# Shaping a minibinder against a DUF4440 protein

The target is a DUF4440 domain-containing protein from Actinomycetes.

Target sequence: MDEAMAAERALLSPRVRTSPELSRELLDPGFVEVGQSGRRWDRESMLTELPSMTPTAPIEALDMRGELIAPGVVHLTYTTGSGGARALRGSLWRRDDHGKWRLYYHQGTPAPLSTSTDTGSPPSRESRLR

The binder has 67 residues and starts as: MLTVEELRGLSPGRLNRAIKRALEEDDEEQMRAAREAVREMKRSGELAELEDFVGSSEYTYELMRRQ

Predicted starting complex, target first:
Amino acid sequence: MDEAMAAERALLSPRVRTSPELSRELLDPGFVEVGQSGRRWDRESMLTELPSMTPTAPIEALDMRGELIAPGVVHLTYTTGSGGARALRGSLWRRDDHGKWRLYYHQGTPAPLSTSTDTGSPPSRESRLR
Amino acid sequence: MLTVEELRGLSPGRLNRAIKRALEEDDEEQMRAAREAVREMKRSGELAELEDFVGSSEYTYELMRRQ
Repeated sequence: MDEAMAAERALLSPRVRTSPELSRELLDPGFVEVGQSGRRWDRESMLTELPSMTPTAPIEALDMRGELIAPGVVHLTYTTGSGGARALRGSLWRRDDHGKWRLYYHQGTPAPLSTSTDTGSPPSRESRLR
Repeated sequence: MLTVEELRGLSPGRLNRAIKRALEEDDEEQMRAAREAVREMKRSGELAELEDFVGSSEYTYELMRRQ
């Protein structure tokens, strides 16, 4: 479990995300991510686009929790913060036949701060005076 | 220099590379074309895939923030 959490954090790092060689070693051959657009990204399309989709600022991972839900299968949940945007994320990691942990599935859902601020209290210039 | 039409034809990653380069080089003409492309793609929904990866909108945000 700690290995899967460390590997998830590695995939958030610029060093790994901008290296197809390092990223490939962490992705299951059958890896799929469903983006918020509805597009299914497989391992090859992910490796092609990820280097150019990586921000210069660090991606923050908050409240990461892991659970071993079956032998060799870990479910991770966490929140990312980047550029003022938040997303709630889930990952399934599985151990392959050689004992290596590989990301099998990932999905993120936008978690706008406005969800908690949409209770009818929009920010205004007046509120900055408090 | 890429035109608005050429920018709209790029994959998400290639669009990000073009925007990043324009910002790094302070290429005002390229930035202007890129801002127009981004506006058009937002209206059409073409930018949806750009936001599929965490933090991937950093360069478009910076582009639109600049004058």

The target's site includes strand residues Glu33, Gly35, Arg39 and Trp41, helical residues Arg17, Met46, Glu49, Leu50, Ser52 and Met53, and loop residues Gln36, Ser37, Pro55 and Thr56. Every structure here, and every rise or fall in binding, is a computational estimate rather than a measurement.

Each variant is made from, and compared with, the best design so far. Mutated residues belong to the binder, and the partners they touch belong to the target.

## The helices along the target's surface

Problem: Gly13's backbone hydrogen-bonds to target Glu49, and the binder's own Glu49 forms a salt bridge with Arg39. Do Gly13Tyr and Glu49Thr improve predicted binding?

Solution: No, it falls sharply, and no reliable pose emerges. Threonine cannot keep the salt bridge, and tyrosine may crowd a close backbone approach.

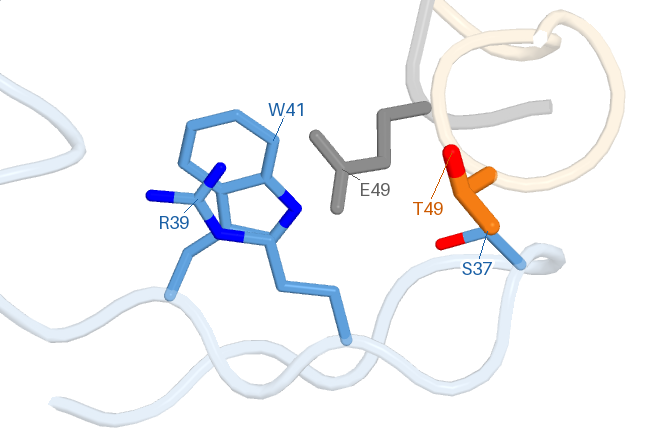
Glu49Thr overlaid on the earlier pose near target Ser37, Arg39 and Trp41, with the old side chain gray, the new orange and target residues blue. These views use one predicted model apiece and draw its polar contacts as dashes; some don't hold up in repeat predictions, and the text doesn't count them.

Problem: Binder Arg17 hydrogen-bonds to Ser52, while Glu58 hydrogen-bonds to Thr56 and Ala57. What is the predicted outcome of Arg17Lys with Glu58Ser?

Solution: A large reduction, with the binder's placement uncertain. Lysine keeps the charge but offers fewer hydrogen-bonding groups, and serine may fall short of the target's loop.

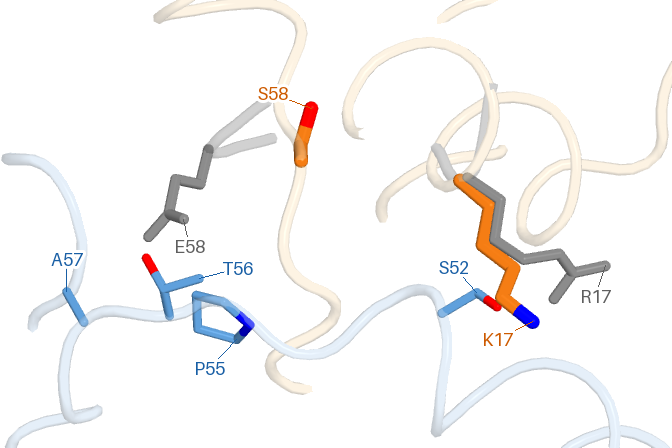
Arg17Lys and Glu58Ser overlaid on the earlier pose, with target Ser52, Pro55 and Thr56.

Problem: Gly13 meets target Glu49, and binder Leu50 and Ser56 rest against Met53. The claim is that Gly13Asp, Leu50Gln and Ser56Thr improve predicted binding. Agree or disagree?

Solution: Disagree; it is far worse, and no pose is trustworthy. Aspartate may repel the target's glutamate, while glutamine is a more polar neighbor for methionine.

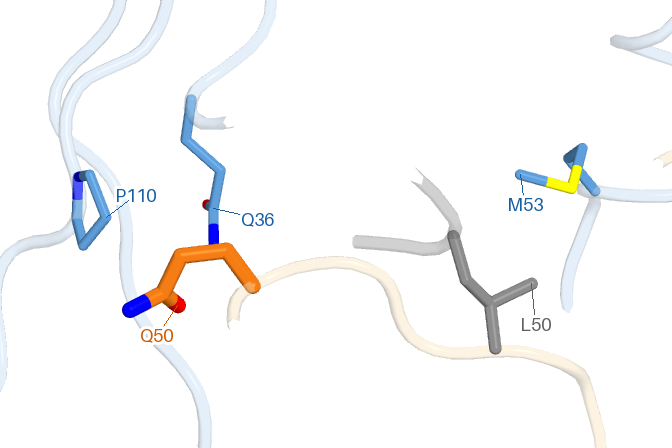
Leu50Gln overlaid on the earlier pose, with target Gln36 and Met53.

Problem: Gly13 bonds to target Glu49, Arg14 grazes it, and Ala48 lies against Ser37. Is predicted binding worse or better with Gly13Ser, Arg14Leu and Ala48Tyr?

Solution: Much worse, without a dependable pose. Tyrosine may not fit in alanine's space. All three substitutions of Gly13 have fared badly, though none came alone.

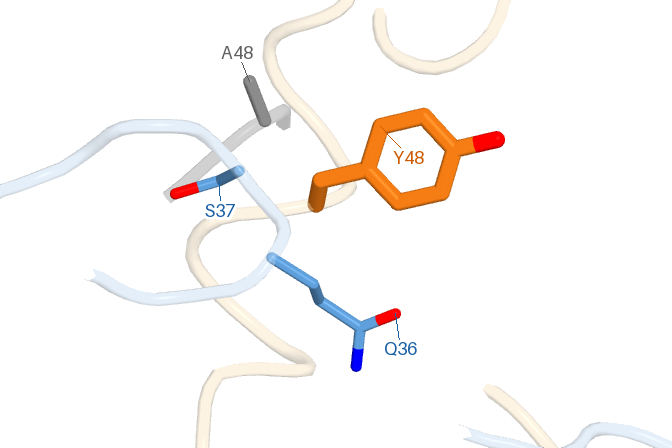
Ala48Tyr with target Gln36 and Ser37.

## The central loop and its flanks

Problem: Glu51 hydrogen-bonds to Gln36, and Phe53 nestles among target Trp41, Met46, Glu49, Leu50 and Met53. Could you tell me whether Glu51Met and Phe53Ile improve predicted affinity?

Solution: Yes, it improves, and both mutations carry forward. Met51 lies against Gln36, and Ile53 touches Glu33, Trp41, Met46 and Met53. Binder Pro12 gains contact with Trp41, while binder Leu50 loses its packing on Met53 and Glu58 loses one hydrogen bond. A compact, branched side chain may suit this largely hydrophobic patch, but either mutation could be responsible.

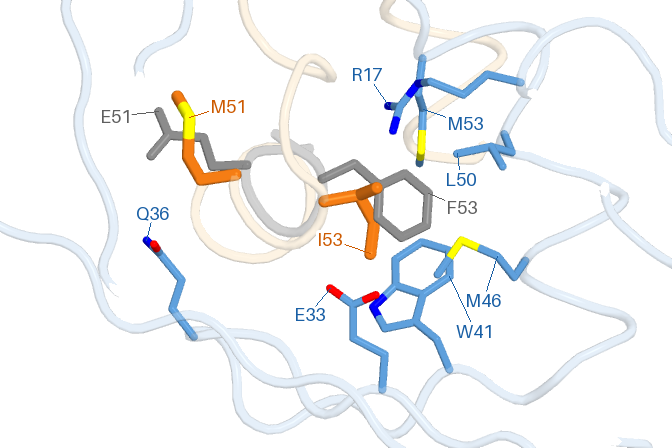
Phe53Ile and Glu51Met with target Glu33, Gln36, Trp41, Met46 and Met53.

Problem: Arg14 brushes target Glu49 and Ser52, Tyr59 hydrogen-bonds to Thr56, and Tyr61 skims Gly83. Do Arg14Ile, Tyr59Trp and Tyr61Leu make a better binder in the prediction?

Solution: No, a far worse one that cannot be placed reliably. Losing Tyr59's hydroxyl, or a positive charge near the target's glutamate, may contribute.

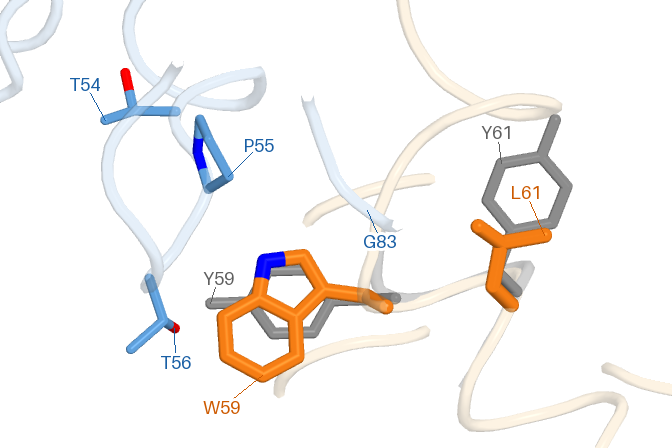
Tyr59Trp and Tyr61Leu overlaid on the earlier pose, with target Thr56 and Gly83.

Problem: Ala48 sits against Ser37. Val54 touches Ile59, Thr80 and Arg89, and its backbone bonds to target Arg17. Do Ala48Leu and Val54Ala raise predicted binding?

Solution: No, it drops steeply, leaving the pose in doubt. Leucine could crowd Ser37, as tyrosine may have, while alanine offers less packing surface than valine.

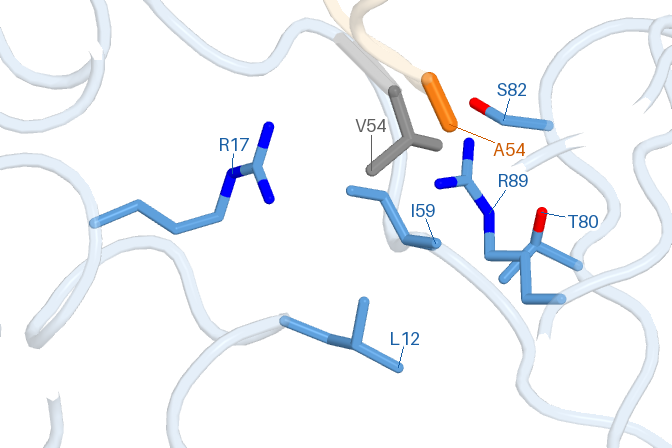
Val54Ala with target Arg17, Ile59, Thr80 and Arg89.

Problem: Binder Arg17 bonds to Ser52, and Ile53 occupies the patch around Trp41. What is the computed outcome of Arg17Asn with Ile53Arg?

Solution: A large reduction, with no settled pose. Arginine probably brings an unwelcome charge among the methionines, and asparagine may not reach Ser52.

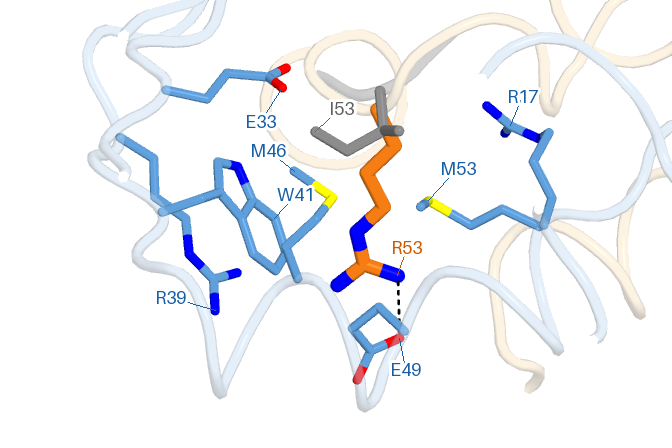
Ile53Arg with target Glu33, Trp41, Met46 and Met53.

Problem: Ser11 hydrogen-bonds to target Glu49, Ile53 sits against Trp41, and Glu58 bonds to Thr56's backbone. Suppose Ser11Leu, Ile53Leu and Glu58Phe are claimed to strengthen predicted binding. Do you agree?

Solution: Disagree; it is much weaker, and the placement is unreliable. Two hydrogen-bonding side chains disappear, so the modest change to leucine at 53 need not be the cause.

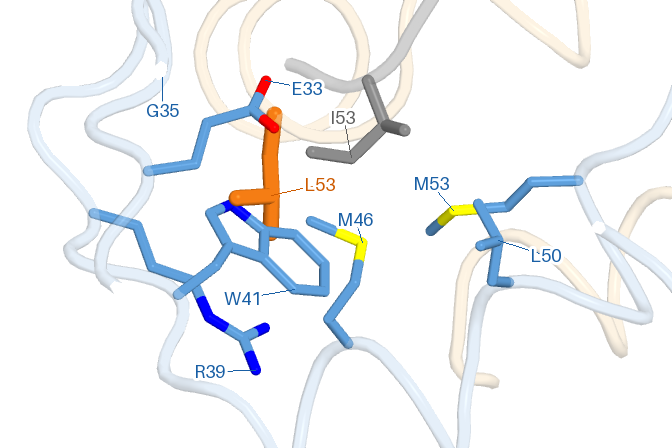
Ile53Leu overlaid on the earlier pose, with target Trp41, Met46 and Met53.

Problem: Binder Arg17 bonds to Ser52, and binder Glu49 pairs with Arg39. Is modelled binding worse or better with Arg17Glu and Glu49Ala?

Solution: Far worse, and no convincing pose is found. The salt bridge cannot form, and a new negative charge may sit uncomfortably near target Glu49.

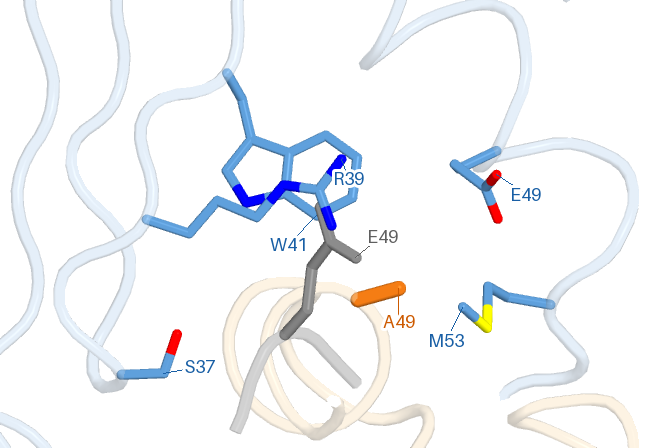
Glu49Ala with target Ser37, Arg39 and Trp41.

Problem: Met51 touches Gln36, Ile53 touches Trp41 and its neighbors, and Val54 touches Ile59, Thr80 and Arg89. Would you say Met51Phe, Ile53Phe and Val54Phe improve predicted affinity?

Solution: No, it drops greatly, and the pose is uncertain. The starting design accommodates Phe53, so the likelier difficulty is the added rings around it.

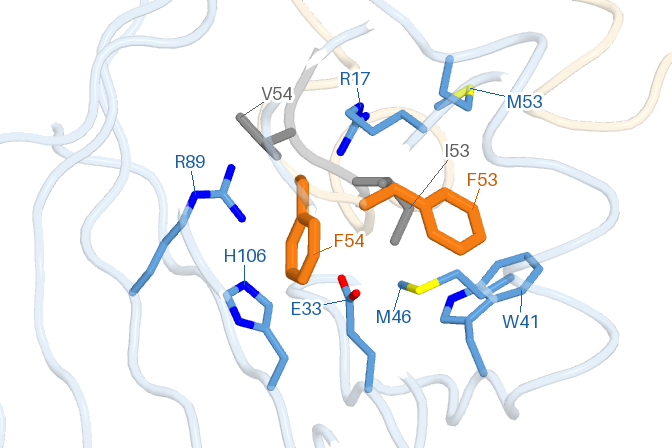
Val54Phe and Ile53Phe with target Arg17, Trp41, Met53 and Arg89.

Problem: Binder Glu49 pairs with Arg39, Ile53 contacts Trp41, and Glu58 rests on Pro55 and Thr56. Do Glu49Phe, Ile53Phe and Glu58Pro make a better predicted binder?

Solution: No, a much worse one, lacking a credible pose. Removing both carboxylates probably costs polar anchors, and proline may disturb the binder's helix.

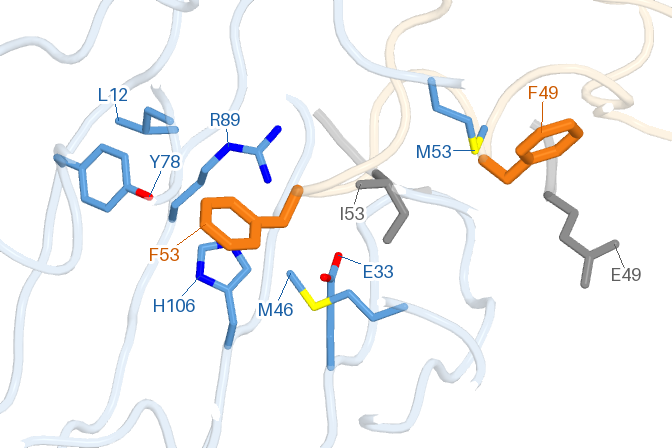
Ile53Phe and Glu49Phe with target Glu33, Met46 and Met53.

Problem: Lys20 has no steady target contact, Val54 touches Ile59, Thr80 and Arg89, and Tyr61 grazes Gly83. Do Lys20Arg, Val54Ala and Tyr61Asp increase predicted binding?

Solution: Yes, greatly, and all three carry forward. Ala54 gives up valine's packing but keeps its backbone bond to target Arg17. Ile53 gains backbone hydrogen bonds to target Arg17 and Glu33, plus contact with target Leu50, while Ser56 leaves Met53.

A smaller residue at 54 may let the loop settle more closely. Yet Val54Ala fared badly alongside Ala48Leu, so its companions matter. Arg20 and Asp61 make no steady target contacts, leaving their contribution unexplained.

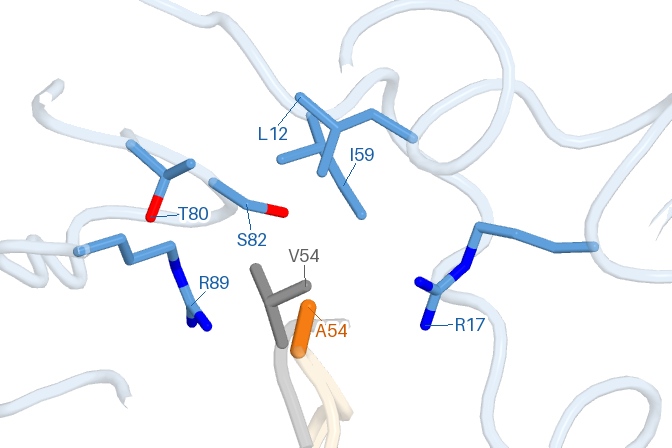
Val54Ala with target Arg17, Ile59, Thr80 and Arg89.

## The polar contacts and their neighbors

Problem: Asp52 hydrogen-bonds to Ser37, Trp41 and the backbone of Gln36 and Ser37, while Ser56 touches Pro55. What is the predicted effect of Asp52Gln with Ser56Val?

Solution: A large reduction, with no secure placement. Glutamine is longer and neutral, and probably cannot reproduce aspartate's hydrogen-bond network.

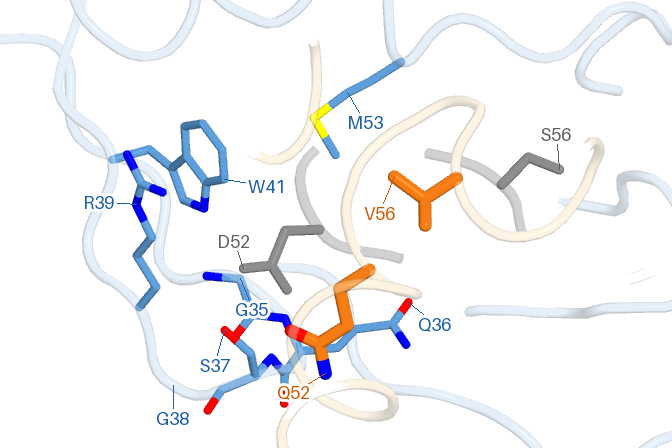
Asp52Gln and Ser56Val overlaid on the earlier pose, with target Gln36, Ser37, Trp41 and Met53.

Problem: Ser11 hydrogen-bonds to target Glu49, and Asn16 to Ser52's backbone. The claim is that Ser11Ala and Asn16Gln give a better predicted binder. Agree or disagree?

Solution: Disagree; it is far worse. Ala11 still rests against target Glu49, but Gln16 only brushes Ser52. Both hydrogen bonds vanish, which likely explains the decline.

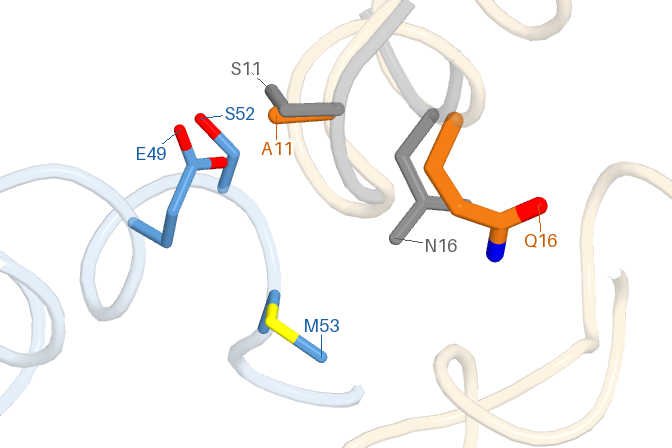
Ser11Ala and Asn16Gln with target Glu49, Ser52 and Met53.

Problem: Pro12 lies against Trp41 and Met53, binder Arg17 bonds to Ser52, and Glu58 bonds to Thr56. Is computed binding worse or better with Pro12Glu, Arg17Tyr and Glu58Pro?

Solution: Much worse, with the pose unresolved. A charge replaces a hydrophobic contact, and two hydrogen-bonding positions change, so several losses may combine.

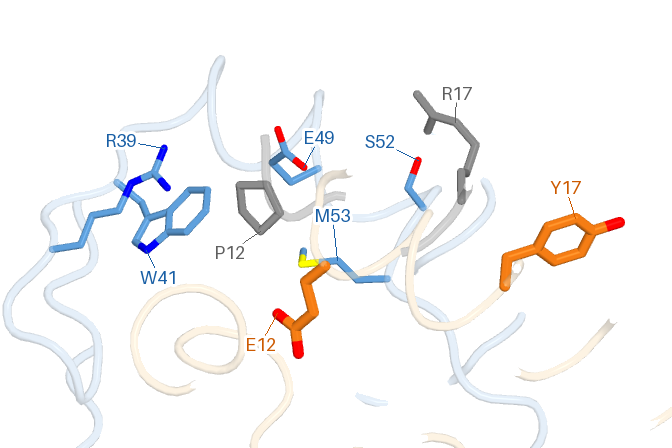
Pro12Glu and Arg17Tyr with target Trp41, Ser52 and Met53.

Problem: Binder Leu50 skims Met53, Asp52 bonds to Gln36, Ser37 and Trp41, and Ala54's backbone bonds to target Arg17. Can you tell me whether Leu50Glu, Asp52Glu and Ala54Ile improve predicted affinity?

Solution: No, it falls steeply, and no reliable pose appears. Glu52 keeps the charge but may overshoot aspartate's partners, while isoleucine returns bulk to the loop.

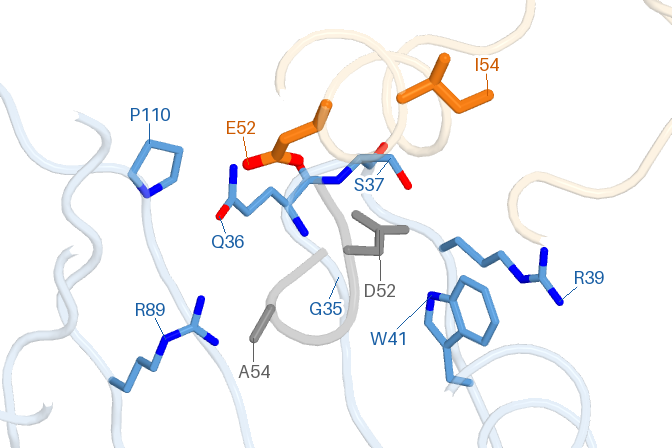
Asp52Glu and Ala54Ile overlaid on the earlier pose, with target Gln36, Ser37, Trp41 and Arg89.

## The whole interface

The best design overall carries Lys20Arg, Glu51Met, Phe53Ile, Val54Ala and Tyr61Asp. It is predicted to bind far better than the start, with a confidently modelled interface.

Final sequence: MLTVEELRGLSPGRLNRAIRRALEEDDEEQMRAAREAVREMKRSGELAELMDIAGSSEYTDELMRRQ

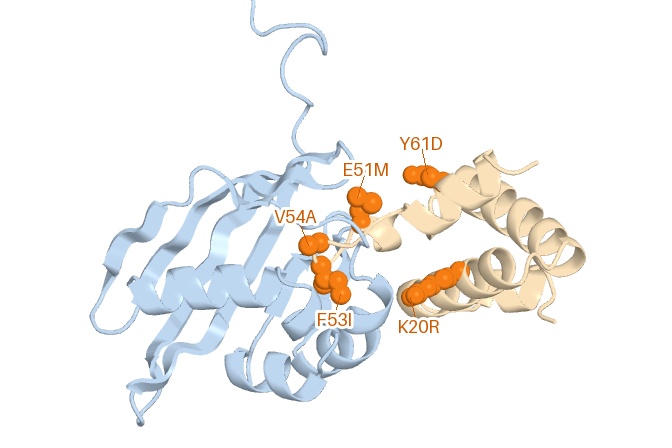
The final complex, with the target pale blue, the binder pale orange and side chains that differ from the start as orange spheres.

Because mutations always came in groups, individual preferences remain inferences. The predictions favor a compact central loop on the binder. A short carboxylate, Asp52, bonds to target Gln36, Ser37 and Trp41. Hydrophobic Ile53 meets target Trp41, Met46, Leu50 and Met53, and small Ala54 sits beside it, with the backbone of both bonding to target Arg17.

Around that loop, they favor keeping binder Glu49 opposite Arg39, Glu58 at Thr56, and nonpolar Pro12 against Trp41 and Met53. Binder Ser11, Gly13, Asn16 and Arg17 supply hydrogen bonds to target Glu49 and Ser52. The predictions argue against enlarging binder positions 13, 48 or 54, putting a charge at 12 or 53, lengthening Asp52, or trading these polar anchors for hydrophobic side chains.